Client: My target is a TerB family tellurite resistance protein from a Cyclobacteriaceae bacterium: MEQNTYFDALLYLLRVIVYADGVFDEDEVRAIKDICKQEDVSEEYYGDFVSRTKGFSEKKMYQNGIDMIQECTLDEQLRTFAWLYKIAEVDGKVHVKEVRFLLYSLRHTDIEFAQVEKKAGELPAILV

The starting design is an 80-residue minibinder: MSEELRGDEEAFEILRKARLPRAARKIIFLMYPAGYSEREADRLLTEALSGSREYSPEIKAEAKRAMRRVLRVGRRVYGQ

Computed backbone of the complex, before any changes:
Amino acid sequence: MEQNTYFDALLYLLRVIVYADGVFDEDEVRAIKDICKQEDVSEEYYGDFVSRTKGFSEKKMYQNGIDMIQECTLDEQLRTFAWLYKIAEVDGKVHVKEVRFLLYSLRHTDIEFAQVEKKAGELPAILV
Amino acid sequence: MSEELRGDEEAFEILRKARLPRAARKIIFLMYPAGYSEREADRLLTEALSGSREYSPEIKAEAKRAMRRVLRVGRRVYGQ
Repeated sequence: MEQNTYFDALLYLLRVIVYADGVFDEDEVRAIKDICKQEDVSEEYYGDFVSRTKGFSEKKMYQNGIDMIQECTLDEQLRTFAWLYKIAEVDGKVHVKEVRFLLYSLRHTDIEFAQVEKKAGELPAILV
Repeated sequence: MSEELRGDEEAFEILRKARLPRAARKIIFLMYPAGYSEREADRLLTEALSGSREYSPEIKAEAKRAMRRVLRVGRRVYGQ
């Protein structure tokens, strides 16, 4: 499977934000797959990503996500964080403070949290 | 099982046992792989918990205790 920098950045960060307490919720997996459908990330690509990242430590998942999103365009970065925000809006297990914290973890970004909120309002609904 | 994976499990166990809202536990866990110093993490956690949701002083104190334990695991595993 040929790697796509945006798809991998998106998947790493989605995985990082939904994964809590060492467990992976089925509702959160469905949300990730819904976002994949909206972004044209095939089910095959998603399965390959899960396979390629099997056994990765949490630091490796986090660091890869942070490093790869820095290589994405501003539009791709904004779309990624907007999807994270939308998960927080519909999933009581993910809080918008987690999205804000993750955005401010980037070493270099021209994106402000208000832009993320606005973009999230423009994206299709998930889990409806 | 690698030292990193064992560290992950230890950090998860600390957070699973903490009596904290999920959002607070997740924020603390995000600090773990990021490699923040205890001083920087304390400042960021204080700021995060002071936002739109009210957290009691007891919850804030418990969050800081859990954060210090989790970061100690990270320092042991990653030399930070």

How does it sit?

Consultant: Every structure and outcome here is predicted rather than measured. The binder's second helix lies across the target, with Arg22 and Arg25 forming salt bridges and Lys26 hydrogen bonding to the target's backbone. Further along, binder Ile27, Leu30 and Met31 gather around target Phe101. The first helix meets target Ser57, Glu58 and the loop around Asp21, while the third and fourth reach target Lys97 and Lys59, respectively.

Client: What does Pro33Asp do? That proline, in the binder's second helix, rests against target Lys59 and Tyr62, and its backbone hydrogen bonds to the lysine.

Consultant: Predicted binding is greatly reduced, and no reliable pose emerges. A carboxylate probably suits this spot poorly, since it must shed water to lie against an aromatic ring, with the target's acidic Glu58 nearby.

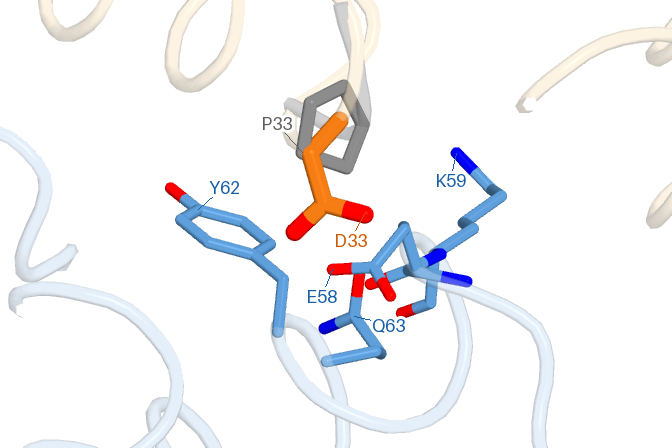
Pro33Asp is overlaid on the earlier pose near target Glu58, Lys59 and Tyr62, with the old side chain gray, the new one orange and target residues blue. Each close-up shows one of several predicted models, with close polar atoms joined by dashes; the text follows the consensus of the predictions, so the two can differ.

Client: And Lys26Glu with Met31Leu? The lysine bonds to the backbone of target Val16 and Tyr19 and touches Glu98, while the methionine leans on target Phe101.

Consultant: The pair sharply reduces predicted binding, leaving the binder's placement uncertain. Reversing a charge in acidic surroundings is the likelier cause, but the swaps can't be judged separately.

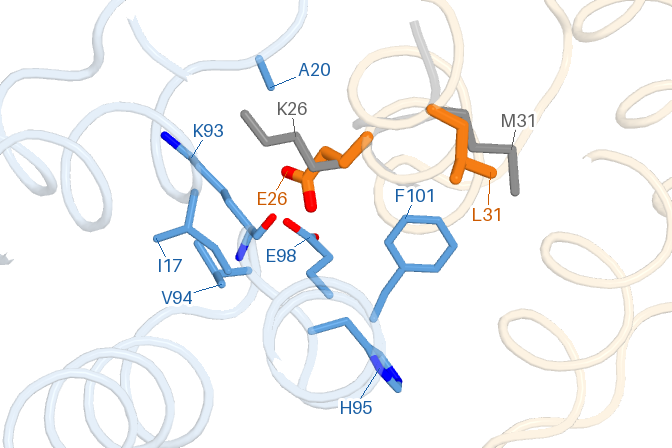
Lys26Glu and Met31Leu are overlaid on the earlier pose near target Ala20, Glu98 and Phe101.

Client: How about Asp8Glu with Ala23Arg? The aspartate hydrogen bonds to the backbone of target Glu58, and the alanine sits against target His95.

Consultant: Predicted binding is much reduced, with no dependable docking. The longer acid may miss the backbone bond, or arginine may crowd a space that fits alanine.

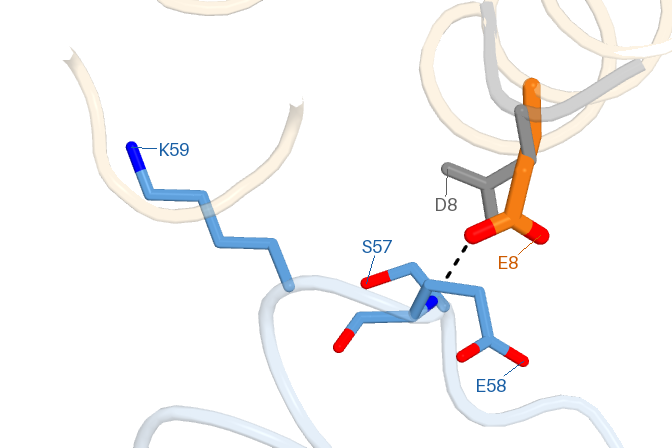
Asp8Glu is shown with target Ser57, Glu58 and Lys59.

Client: Another candidate combines Glu4Tyr and Asp8Asn. The glutamate hydrogen bonds to target Ser57, and the aspartate lies close to the like charge of target Glu58.

Consultant: There is a large reduction in predicted binding, and no trustworthy complex. Any relief from repulsion may be outweighed by disturbing the first helix's hydrogen bonds, though either swap could be responsible.

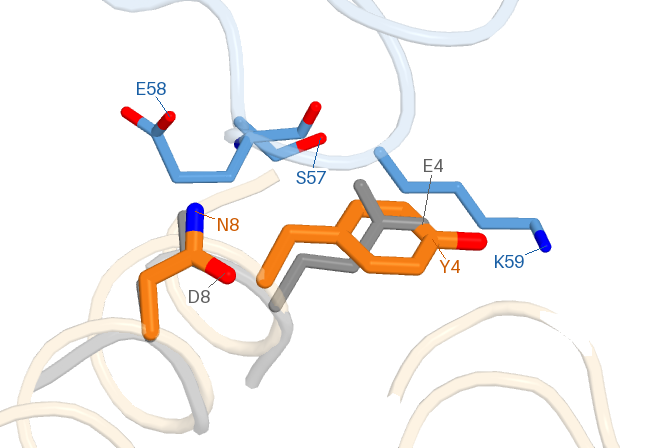
Glu4Tyr and Asp8Asn are overlaid on the earlier pose beside target Ser57, Glu58 and Lys59.

Client: What about Met31Ala with Pro33Thr? The methionine contacts target Phe101, and the proline contacts target Lys59 and Tyr62.

Consultant: Predicted binding is improved, so both swaps carry forward in the best design so far. Binder Ala31 only grazes target Phe101, while the threonine lies against target Glu58 and Tyr62. Other contacts rearrange: binder Phe12 gains target Ala20, and binder Ala23 loses target His95. Replacing proline may relax the helix, and trimming methionine may let it settle differently, but neither earns the credit alone.

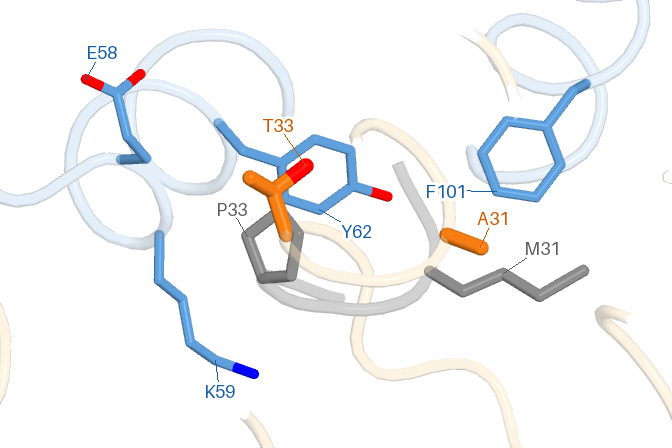
Met31Ala and Pro33Thr appear with target Glu58, Lys59, Tyr62 and Phe101.

Client: In that design, binder Ile27 touches target Glu98. What happens with Ile27Arg?

Consultant: It strongly reduces predicted binding. The arginine does form a salt bridge with target Glu98, but binder Lys26 loses its bridge to target Asp91, and binder Arg22 loses a bond to the backbone of target Val23. The new pairing may come at the cost of unsettling its neighbors.

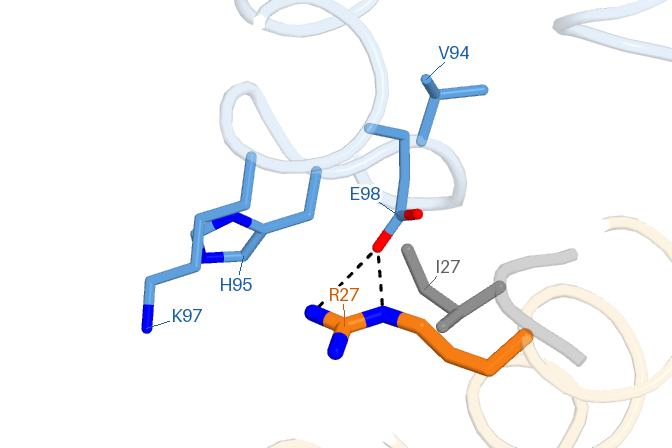
Ile27Arg is shown among target Val94, His95, Lys97 and Glu98.

Client: And Lys26Pro? The lysine now bonds to the backbone of target Val18 and forms salt bridges with target Glu28 and Asp91.

Consultant: Predicted binding is severely reduced, and the binder finds no convincing position. Proline removes the charge and tends to kink a helix, and both effects plausibly matter.

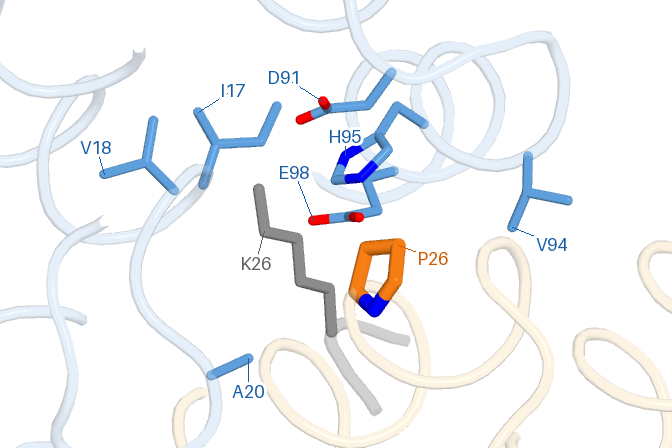
Lys26Pro is overlaid on the earlier pose near target Val18, Ala20 and Asp91.

Client: Gly74, in the binder's fourth helix, has no consistent contact with the target. What does Gly74Tyr do?

Consultant: This swap improves predicted binding and joins the best design so far. The tyrosine rests against target Lys59, although some polar contacts disappear elsewhere, including the bridge from binder Lys26 to target Asp91. The ring probably offers a surface for the target lysine's hydrocarbon stem, and replacing glycine may also steady the helix.

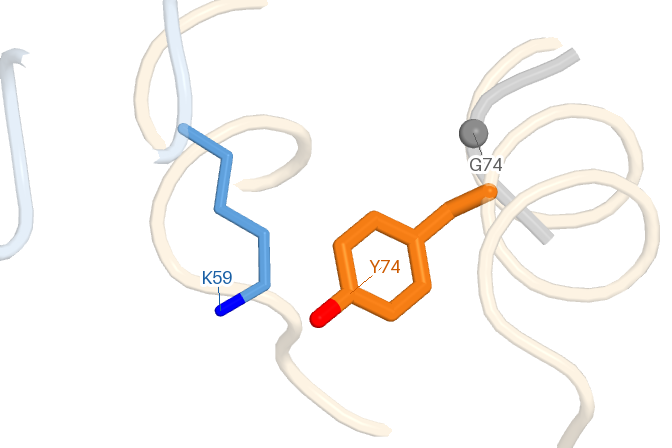
Gly74Tyr is shown beside target Lys59.

Client: What about Leu30Met? The leucine nestles among target Ala20, Phe101 and Leu102.

Consultant: Predicted binding is greatly reduced, with no credible pose to inspect. Methionine is also hydrophobic, so this patch may need leucine's compact, branched shape.

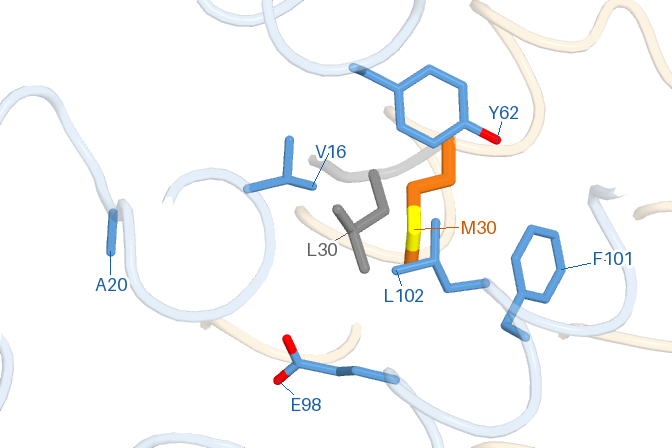
Leu30Met appears with target Ala20, Tyr62, Phe101 and Leu102.

Client: And Leu30Asn, replacing that same leucine beside target Phe101?

Consultant: Here too the reduction in predicted binding is large, and the placement is unresolved. Asparagine is close to leucine in size, but its polar amide is probably costly to bury among nonpolar groups. Shape and hydrophobicity both seem to count.

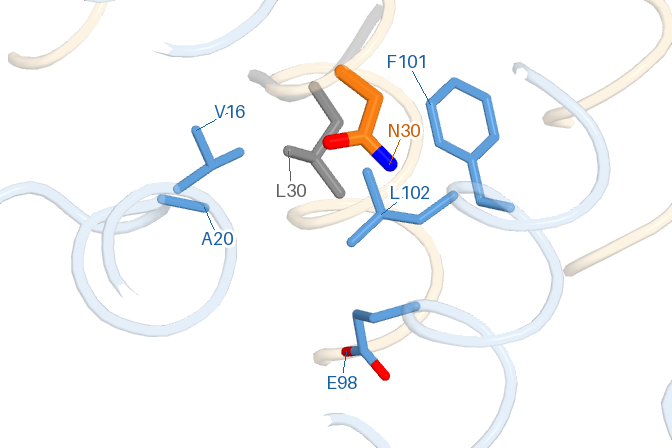
Leu30Asn is overlaid on the earlier pose near target Ala20, Phe101 and Leu102.

Client: How does Ala48Lys with Tyr55Lys fare? The alanine, in the third helix, bonds through its backbone to target Lys97, which the tyrosine just brushes from a loop.

Consultant: Together they reduce predicted binding steeply, and no clear docking results. Added positive charges could repel target Lys97, or the swaps could disturb the binder's own fold. Their separate effects are unknown.

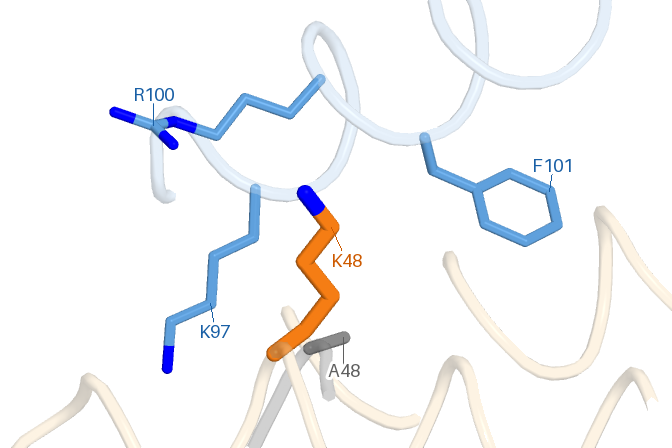
Ala48Lys is overlaid on the earlier pose near target Lys97, Arg100 and Phe101.

Client: Binder Phe12, in the first helix, lies against target Tyr19, Asp21, Gly22 and Glu58. What comes of Phe12Tyr?

Consultant: Predicted binding is essentially unchanged, so phenylalanine stays. Tyrosine hydrogen bonds to the backbone of target Tyr19 but gives up packing against that residue and target Glu58. Binder Arg22 also gains a bridge to target Asp25. The gains and losses may simply cancel.

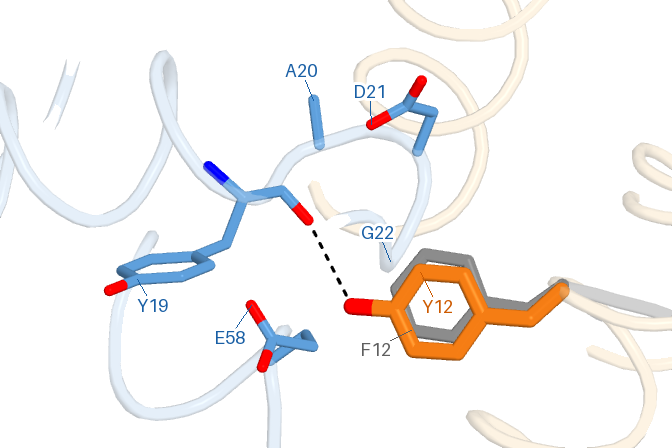
Phe12Tyr is shown with target Tyr19, Asp21, Gly22 and Glu58.

Client: What about Lys26Leu? Here the lysine bonds to the backbone of target Ile17 and touches target Ala20, Asp21 and Val94.

Consultant: Predicted binding is heavily reduced. Leucine contacts target Glu98 and the pose shifts, breaking the bond from binder Asp8 to the backbone of target Glu58. Leucine suits helices, so this suggests that lysine's charged, hydrogen-bonding tip helps position the binder. Glutamate and proline lack that ammonium group too.

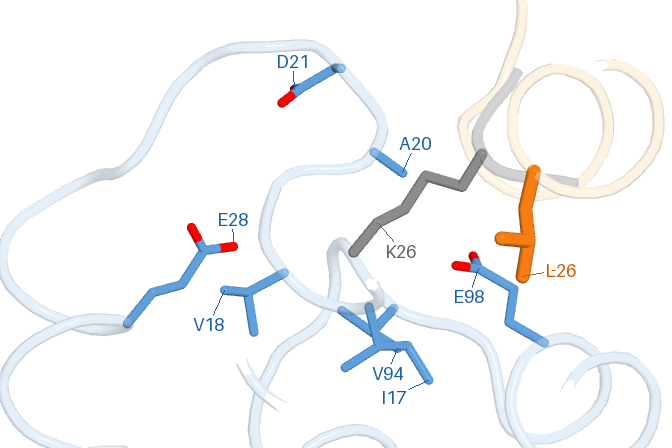
Lys26Leu appears among target Ile17, Ala20, Asp21, Val94 and Glu98.

Client: And Thr33Val? The threonine sits against target Glu58 and Tyr62.

Consultant: Predicted binding is improved, making this candidate the best design so far. Valine keeps both contacts and adds target Lys59, to which binder Tyr74 now hydrogen bonds. Trading a hydroxyl for a methyl likely suits the aromatic ring and side-chain stems here, which also fits aspartate's poor showing.

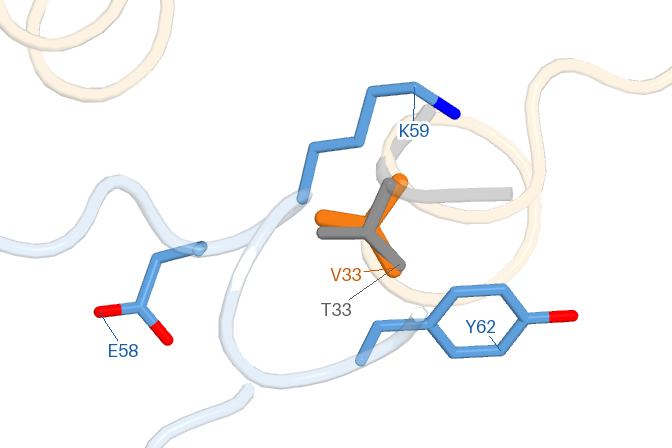
Thr33Val is shown with target Glu58, Lys59 and Tyr62.

Client: What does Asp8Ser do? The aspartate still presses against target Glu58 and bonds to its backbone, with their negative charges close.

Consultant: It reduces predicted binding and isn't kept. Serine hydrogen bonds to target Glu58, but the backbone bond and the packing are gone. Those apparently outweigh the repulsion that aspartate brings.

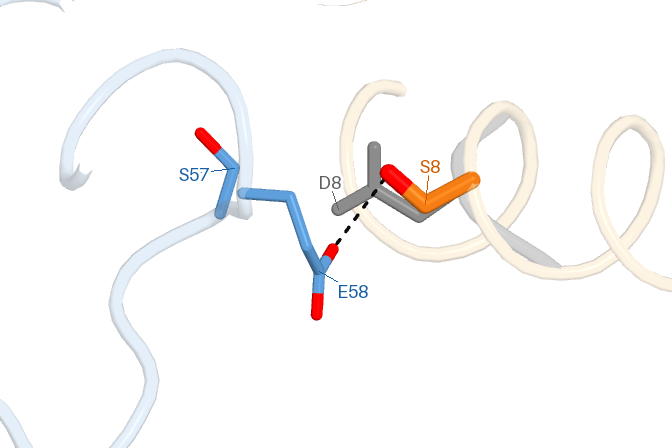
Asp8Ser appears beside target Ser57 and Glu58.

Client: How about Glu4Lys with Ser52Ala? The glutamate bonds to target Ser57, and the serine, in a binder loop, skims target Lys97.

Consultant: Predicted binding stays about the same, and neither swap is adopted. The lysine only grazes target Ser57, the alanine lightly meets target Val94, and binder Val33 gains a backbone bond to target Lys59. The glutamate's hydrogen bond therefore seems dispensable in this setting.

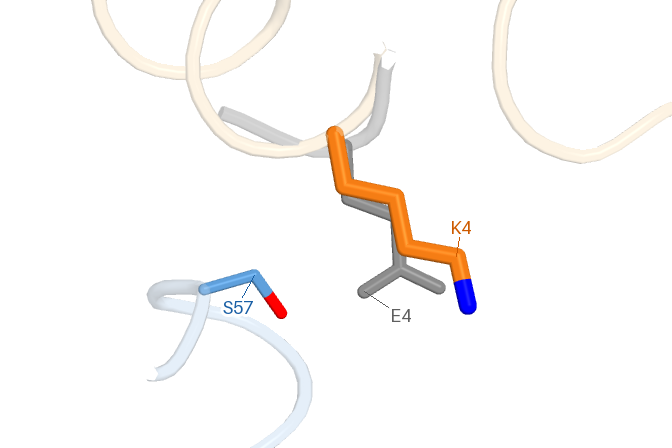
Glu4Lys is shown beside target Ser57.

Client: Which design is best overall?

Consultant: The one carrying Met31Ala, Pro33Val and Gly74Tyr. Its predicted binding is greatly improved over the start, and its interface is modelled with confidence: MSEELRGDEEAFEILRKARLPRAARKIIFLAYVAGYSEREADRLLTEALSGSREYSPEIKAEAKRAMRRVLRVYRRVYGQ

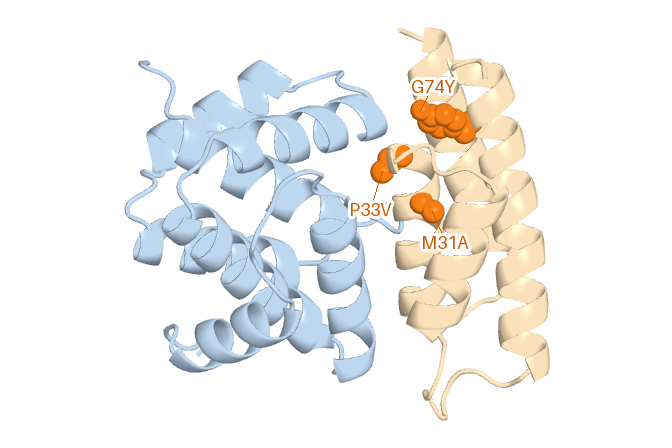
The final complex shows the target in pale blue and the binder in pale orange, with side chains that differ from the start as orange spheres.

Client: So what does this target want from a binder?

Consultant: The predictions favor a second helix that is positive at one end and nonpolar toward the other. Binder Arg22 pairs with target Asp21, Glu28 and Asp91, while binder Lys26 reaches target Glu28 and the backbone of Ile17. Binder position 30 favors leucine against target Ala20 and Phe101, with alanine sufficient at 31. Position 33 favors a small nonpolar side chain, such as valine, against target Tyr62.

On the flanks, the predictions favor tyrosine at binder position 74 beside target Lys59, aspartate at 8 for the backbone of target Glu58, and an aromatic ring at 12. They argue against replacing binder Lys26 or Leu30, or placing aspartate at 33, arginine at 27 or lysines together at 48 and 55. A new salt bridge or hydrogen bond need not improve predicted binding if existing contacts are lost along the way.